Engineer: The target is a lipocalin from Paracoccaceae: MKNLILSTFLLLTACTPAPQQVPTFRNKTAPITSIALFDATKFSGSWQVVASYQQQLCALDVALVKPDRLNWAEYKCAGSIDRMEALITGPGRFSPEAGLHKAQSHWVMWVDQSYRTAVIGTPGGEFGMILNRGHDIAADRMKAAREILAWNGYDLAALVLREHD

The starting binder is a nanobody: QVQLQESGGGLVQPGGSLRLSCAASGFTFSSYVMSWVRQAPGEGREWVSDIFWSGGITYYADSVKGRFTIARDNVKNTLYLLMDSLKSDDTAVYYCARNAGPGSGPREYKYWGQGTQVTVSS

Backbone model:
Amino acid sequence: MKNLILSTFLLLTACTPAPQQVPTFRNKTAPITSIALFDATKFSGSWQVVASYQQQLCALDVALVKPDRLNWAEYKCAGSIDRMEALITGPGRFSPEAGLHKAQSHWVMWVDQSYRTAVIGTPGGEFGMILNRGHDIAADRMKAAREILAWNGYDLAALVLREHD
Amino acid sequence: QVQLQESGGGLVQPGGSLRLSCAASGFTFSSYVMSWVRQAPGEGREWVSDIFWSGGITYYADSVKGRFTIARDNVKNTLYLLMDSLKSDDTAVYYCARNAGPGSGPREYKYWGQGTQVTVSS
Repeated sequence: MKNLILSTFLLLTACTPAPQQVPTFRNKTAPITSIALFDATKFSGSWQVVASYQQQLCALDVALVKPDRLNWAEYKCAGSIDRMEALITGPGRFSPEAGLHKAQSHWVMWVDQSYRTAVIGTPGGEFGMILNRGHDIAADRMKAAREILAWNGYDLAALVLREHD
Repeated sequence: QVQLQESGGGLVQPGGSLRLSCAASGFTFSSYVMSWVRQAPGEGREWVSDIFWSGGITYYADSVKGRFTIARDNVKNTLYLLMDSLKSDDTAVYYCARNAGPGSGPREYKYWGQGTQVTVSS
């Protein structure tokens, strides 16, 4: 009996890519925290992604729909829209209920006093972005947002600024 | 020549309040993130709170959120920690700390004060 099927399978398996690793953009041994005071009603509405570790996302719509729930719509730069709910688990903390990521907590690490600029990340560092109500973010708020990411262990070299048209 | 000196600790009943102060000298105080760190008996050091340059950005450990308030006075070069609703678990030496330098990353504290003792006991 020849092991031809086994040899063919080994050749095919040798060409199989390694399991895909989800990249992380922060040093997970560094502390991370979220803001202490958060108003989900003020956070609702439209947000432009002005910088992120994931370059395909252009905008978000957020709506507080229950005291413990947000609706969350991701507008991809290519035109598709992904809609999900997120459970609110604490001030500035919410967990998406969609797909394989539903246990992953999203933390608002900062939002300015007037809710014009926000910084969102995850403790695992798989996700991170700077949000602004318009396309043009004030230089002082961009500086603050970048320092917030660094303070919470994110790698600023991997952060991509969204170019203006 | 960087110097940090804490004061305002003491013995207080559960539910009580204290205000800690930290006098800073030897550096441009307003240019640095300042922090409070505590150490309970037999424990490692535990980060408590951060305050950024102008005081507009503050962070708190989950164990103290809603009870403690960090503040700074950049004219007097003084850092504060206002502690309300104190519990026995808050018993510790409280340290004022400064990070390494401008644009510093994670909470790597280079300069420390001597500490001030806070004891919460009935």

Which part of the target concerns us?

Analyst: A patch where a helix bearing Lys143, Ala144, Glu147, Ile148, Trp151 and Asn152 meets strand residues Arg93, Met109 and Trp110 and loop residues including Pro31, Thr33, Ile35 and Gln113. The starting nanobody has no reliable placement on the target. All structures and binding outcomes here are computed, not measured. Numbering runs sequentially along each chain, without an antibody scheme.

Engineer: With Y59H, N99S and R107I, is the binder predicted to become less sticky?

Analyst: Yes, less sticky. The swaps shrink an aromatic ring in CDR2, the second binding loop, and remove an amide and a positive charge from CDR3. Neither design docks convincingly, so contacts cannot explain the loss. The start remains the best design so far.

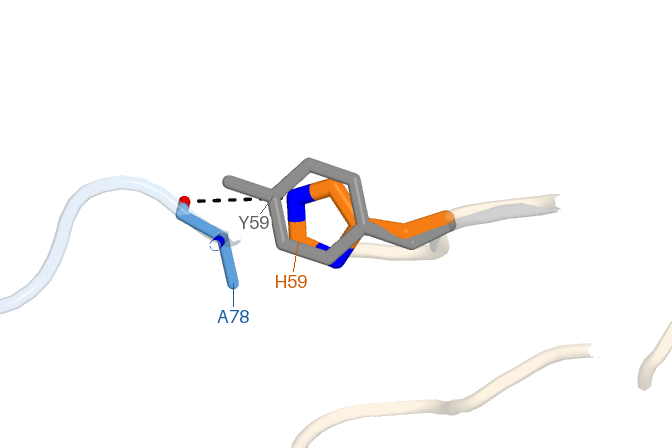
Y59H near target Ala78, with the old binder laid onto the new pose; close-ups show the old side chain gray, the new one orange and target residues blue. Only one of the repeated predictions is pictured each time, with dashes for its possible hydrogen bonds; a bond that most other predictions lack is treated as absent in the text.

Engineer: True or false: F52Y with R107T changes predicted binding very little.

Analyst: False; it deteriorates. This mutant adds a hydroxyl in CDR2 and trades CDR3's long arginine for a short, neutral threonine. Its placement is uncertain, and neither swap is kept.

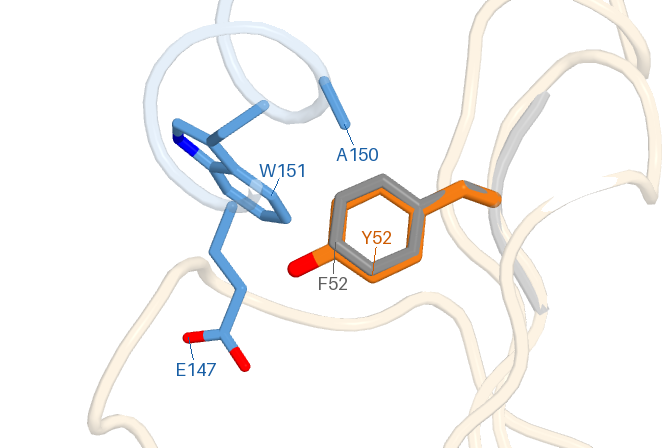
F52Y with target Glu147, Ala150 and Trp151, the old binder overlaid on the new pose.

Engineer: Is the binder improved by I57F?

Analyst: It appears not; modelled binding worsens. A flat ring replaces a branched side chain in CDR2, with no dependable contacts before or after.

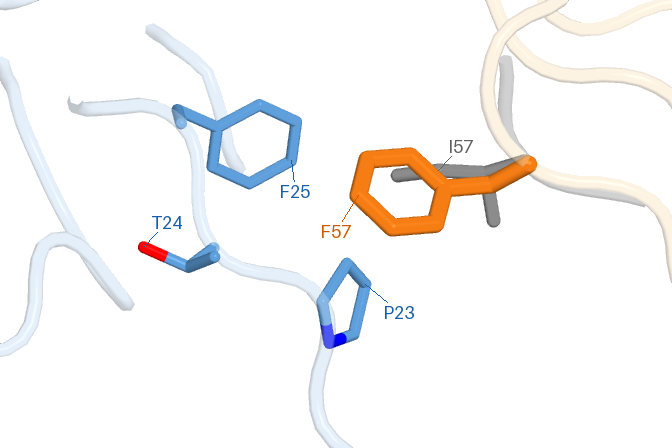
I57F with target Pro23, Thr24 and Phe25, the old binder overlaid on the new pose.

Engineer: Can R107V be regarded as beneficial?

Analyst: No, it is predicted to be detrimental. A small hydrophobic side chain in place of the CDR3 arginine leaves the docking unresolved.

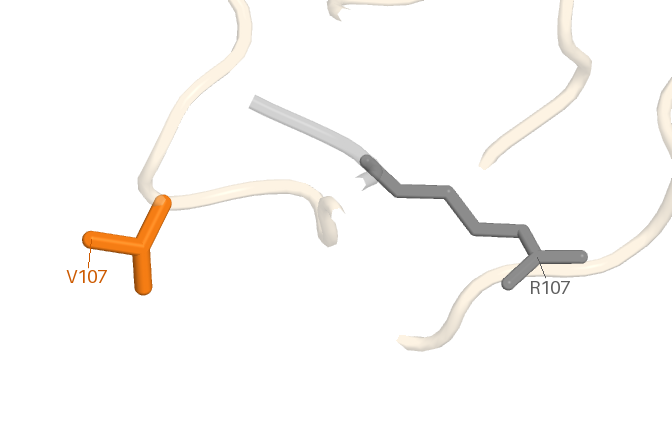
R107V, the old binder overlaid, with no target residue close enough to draw.

Engineer: Do S35H, F52L and R107K together weaken binding?

Analyst: Yes, in the prediction. CDR1 gains bulk, CDR2 loses a ring and CDR3 keeps its charge. No swap can be singled out, and there is no trustworthy interface to inspect.

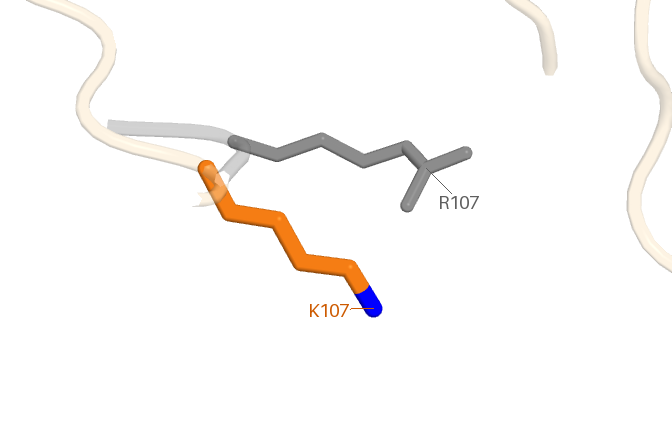
R107K, the old binder overlaid, with no target residue in drawing range.

Engineer: Does V33L leave affinity intact?

Analyst: No, predicted affinity drops. Leucine lengthens this hydrophobic CDR1 side chain, but the mutant finds no definite position, so the cause is unclear.

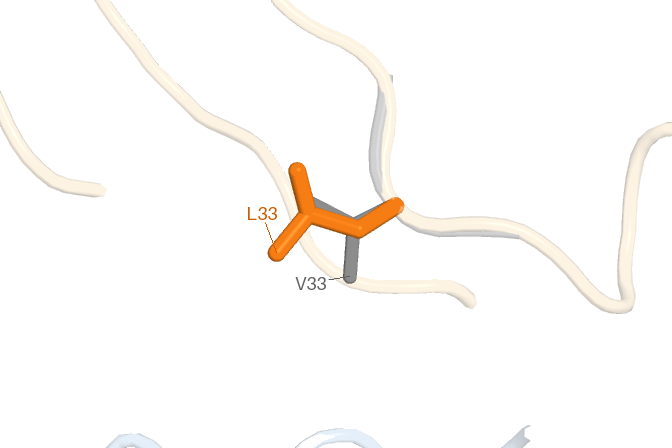
V33L, the old binder overlaid, with no target residue nearby.

Engineer: With I57L, G105W and P106F, does the binder become less sticky?

Analyst: Yes, it is expected to. The swaps move a branch point in CDR2 and put large rings in place of CDR3's flexible glycine and rigid proline. The extra hydrophobic surface yields no convincing docking.

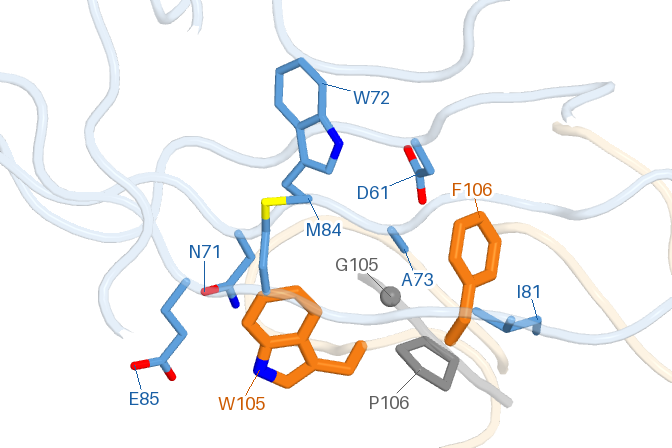
G105W and P106F with target residues including Trp72, Ile81 and Met84, the old binder overlaid.

Engineer: True or false: Y59W with R107W makes little difference.

Analyst: False; computed binding deteriorates. Tryptophans in CDR2 and CDR3 offer broad faces for packing, but no partner can be reliably assigned to either.

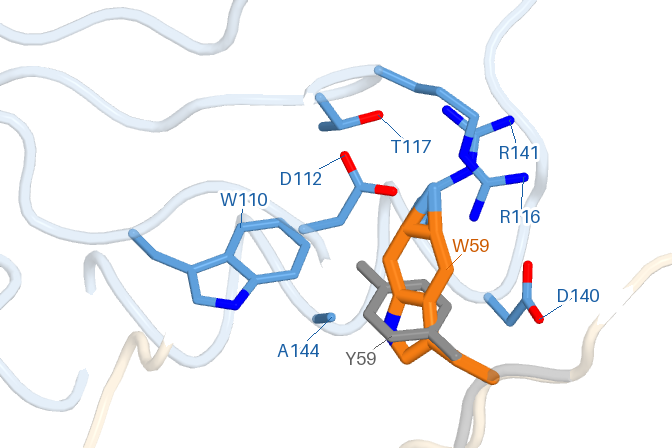
Y59W with target residues including Trp110, Arg141 and Ala144, the old binder overlaid.

Engineer: Does D50E improve the binder?

Analyst: It appears not; predicted binding worsens. The CDR2 side chain keeps its negative charge and grows by one carbon. The pose remains too uncertain to explain the result.

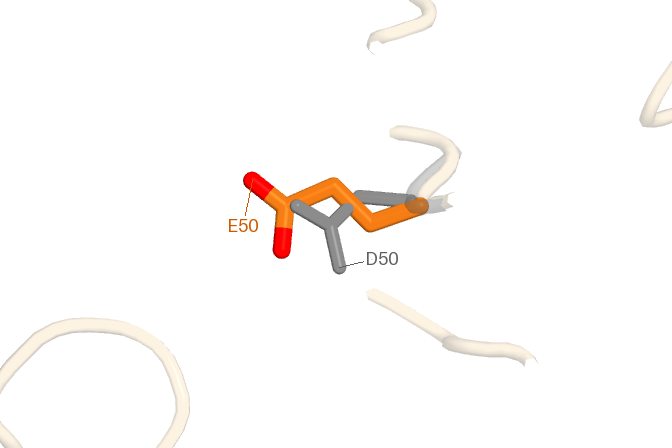
D50E, the old binder overlaid, with no target residue close enough to show.

Engineer: Can F52V be considered beneficial for engaging the target?

Analyst: No, it is modelled as detrimental. Valine removes a CDR2 ring, again without a credible pose. The start is still the best design so far.

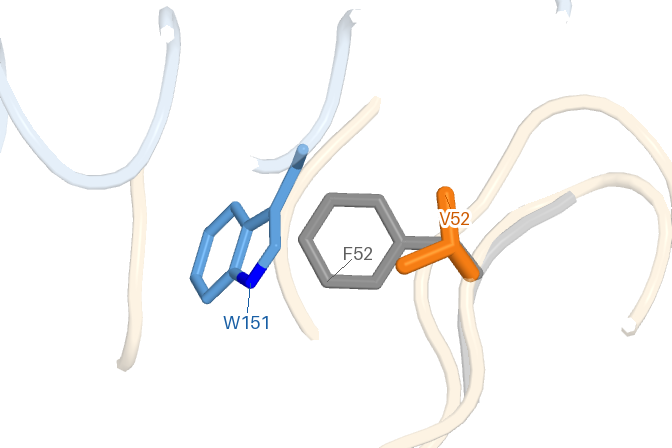
F52V with target Trp151, the old binder overlaid.

Engineer: Does S54F weaken binding?

Analyst: No, it strengthens predicted binding. The nanobody now has a defined pose, with its CDR2 Phe54 against target Ala144. Alanine's small side chain plausibly leaves room on the helix for a ring to cover hydrophobic surface that serine cannot. This mutant becomes the best design so far.

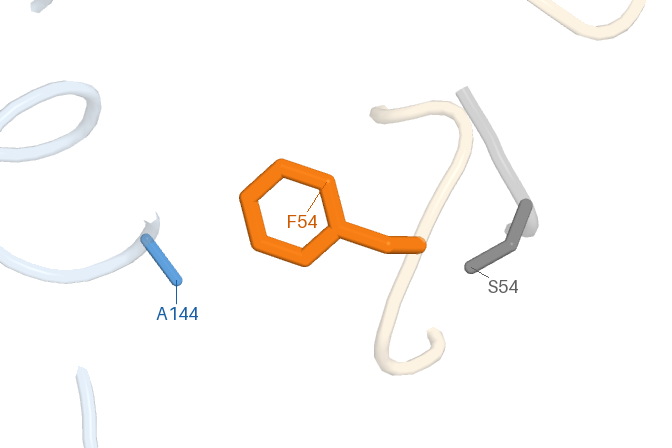
S54F with target Ala144.

Engineer: Does adding P102S leave affinity intact?

Analyst: No, predicted affinity actually increases. In CDR3, Pro102 only grazes target Glu147, and Ser102 has no consistent partner. Binder Pro106 also loses its packing against target Ala30 and Gly153. The contacts don't explain the gain, though removing proline may relax the loop. The swap is carried forward.

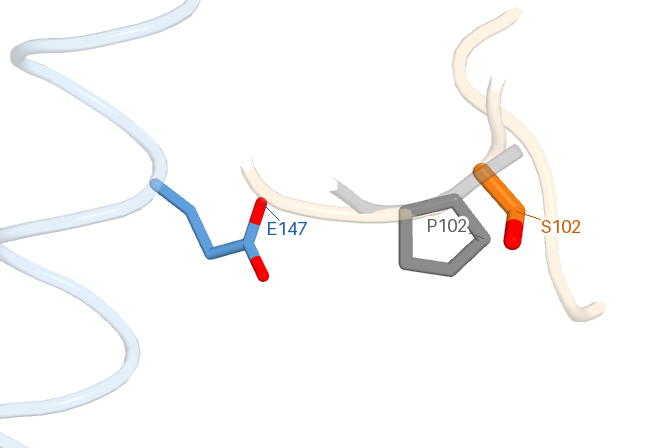
P102S with target Glu147.

Engineer: With G103R added, does the binder become less sticky?

Analyst: Yes, by the prediction. CDR3's Gly103 brushes target Glu147, whereas arginine makes no lasting contact despite its complementary charge. Binder Phe54 also loses its packing against that glutamate. The loop may need glycine's small size or flexibility, and Gly103 stays.

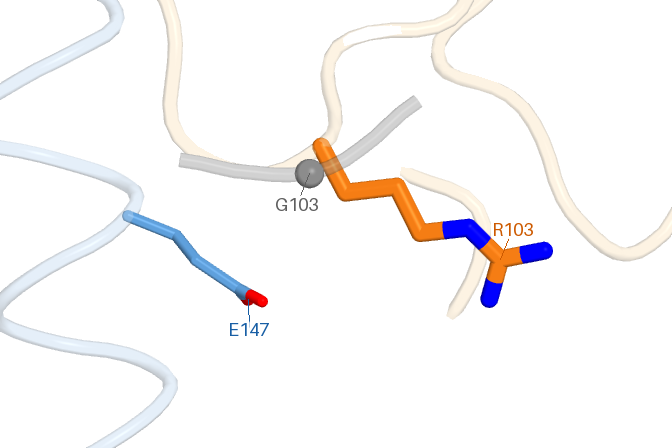
G103R with target Glu147.

Engineer: True or false: against the best design so far, N99G with S104G changes binding very little.

Analyst: False; predicted binding improves. Before, binder Asn99 rests on target Trp151, and binder Ser104 hydrogen-bonds to target Glu147 through both backbone and side chain. The glycines only skim those partners. Packing is also lost between binder Phe54 and target Glu147, and between binder Tyr59 and target Ile148.

In exchange, binder Ala100 settles against target Trp151, and the backbone of binder Gly103 hydrogen-bonds to target Glu147. A more pliable CDR3 may fit the helix better, though neither swap can take the credit alone. Both are kept.

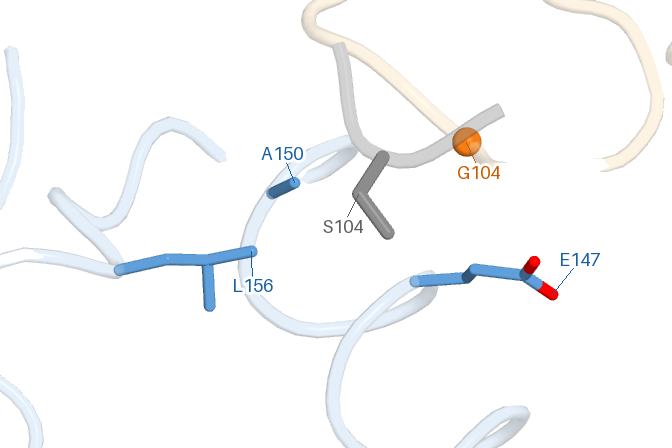
S104G with target Glu147, Ala150 and Leu156.

Engineer: Is that binder improved by V33I, I57F and P106R?

Analyst: It appears so; modelled binding strengthens, and all three are kept. In CDR1, Ile33 lies against target Trp151, as valine does. In CDR3, Arg106, like proline, only grazes target Ala150 and Trp151. In CDR2, Phe57 retains isoleucine's contacts with target Trp110 and Ile148 and also reaches target Ile35.

Elsewhere, binder Phe54 gains packing with target Trp110, binder Tyr59 with target Asn152, and the backbone of binder Gly55 hydrogen-bonds to target Gln113. CDR2 may now fill the hydrophobic patch more completely. Yet I57F alone fares worse in the starting design, so either its value depends on context or its companions supply the gain.

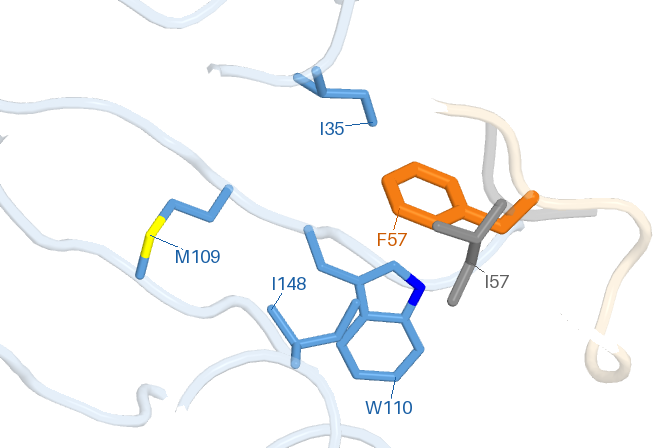
I57F with target Ile35, Met109, Trp110 and Ile148.

Engineer: Which design is best overall?

Analyst: The one combining V33I, S54F, I57F, N99G, P102S, S104G and P106R. It has a confidently modelled interface and is predicted to bind far better than the start: QVQLQESGGGLVQPGGSLRLSCAASGFTFSSYIMSWVRQAPGEGREWVSDIFWFGGFTYYADSVKGRFTIARDNVKNTLYLLMDSLKSDDTAVYYCARGAGSGGGRREYKYWGQGTQVTVSS

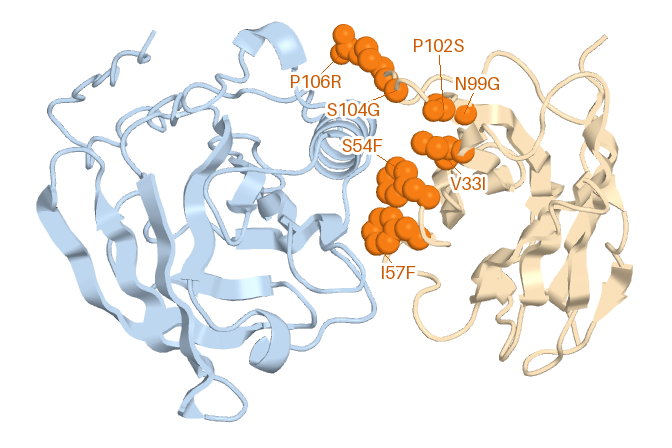
The whole final complex, with the target pale blue, the binder pale orange and side chains that differ from the start as orange spheres.

Engineer: What does this target want from a binder?

Analyst: The predictions favor hydrophobic cover for the helix and its neighbors. Target Trp151 is surrounded by binder Ile33, Phe52, Tyr59, Ala100, Arg107 and Tyr109, and hydrogen-bonds to binder Asp50. Aromatic rings at binder positions 54 and 57 together cover target Ile35, Trp110, Ala144 and Ile148, with Phe54 supported by a swap made alone.

Polar contacts border that core. In a CDR3 rich in small residues, Ser102 hydrogen-bonds to target Lys143 in the final model, while the backbones of Gly103 and Gly104 engage target Glu147. Binder Tyr59 hydrogen-bonds to target Asn152 and the backbone of target Met109. The framework helps too: its Trp47 lies against target Pro31 and Thr33, and its Asp62 forms a salt bridge with target Arg93.

The predictions disfavor arginine at binder position 103, even with a glutamate nearby. They also lean toward keeping binder Asp50, Phe52, Tyr59 and Arg107. Every mutant altering them fares worse, although those comparisons lack reliable poses and often combine swaps. Overall, they favor aromatic side chains in CDR2 and small, flexible residues where CDR3 meets the helix.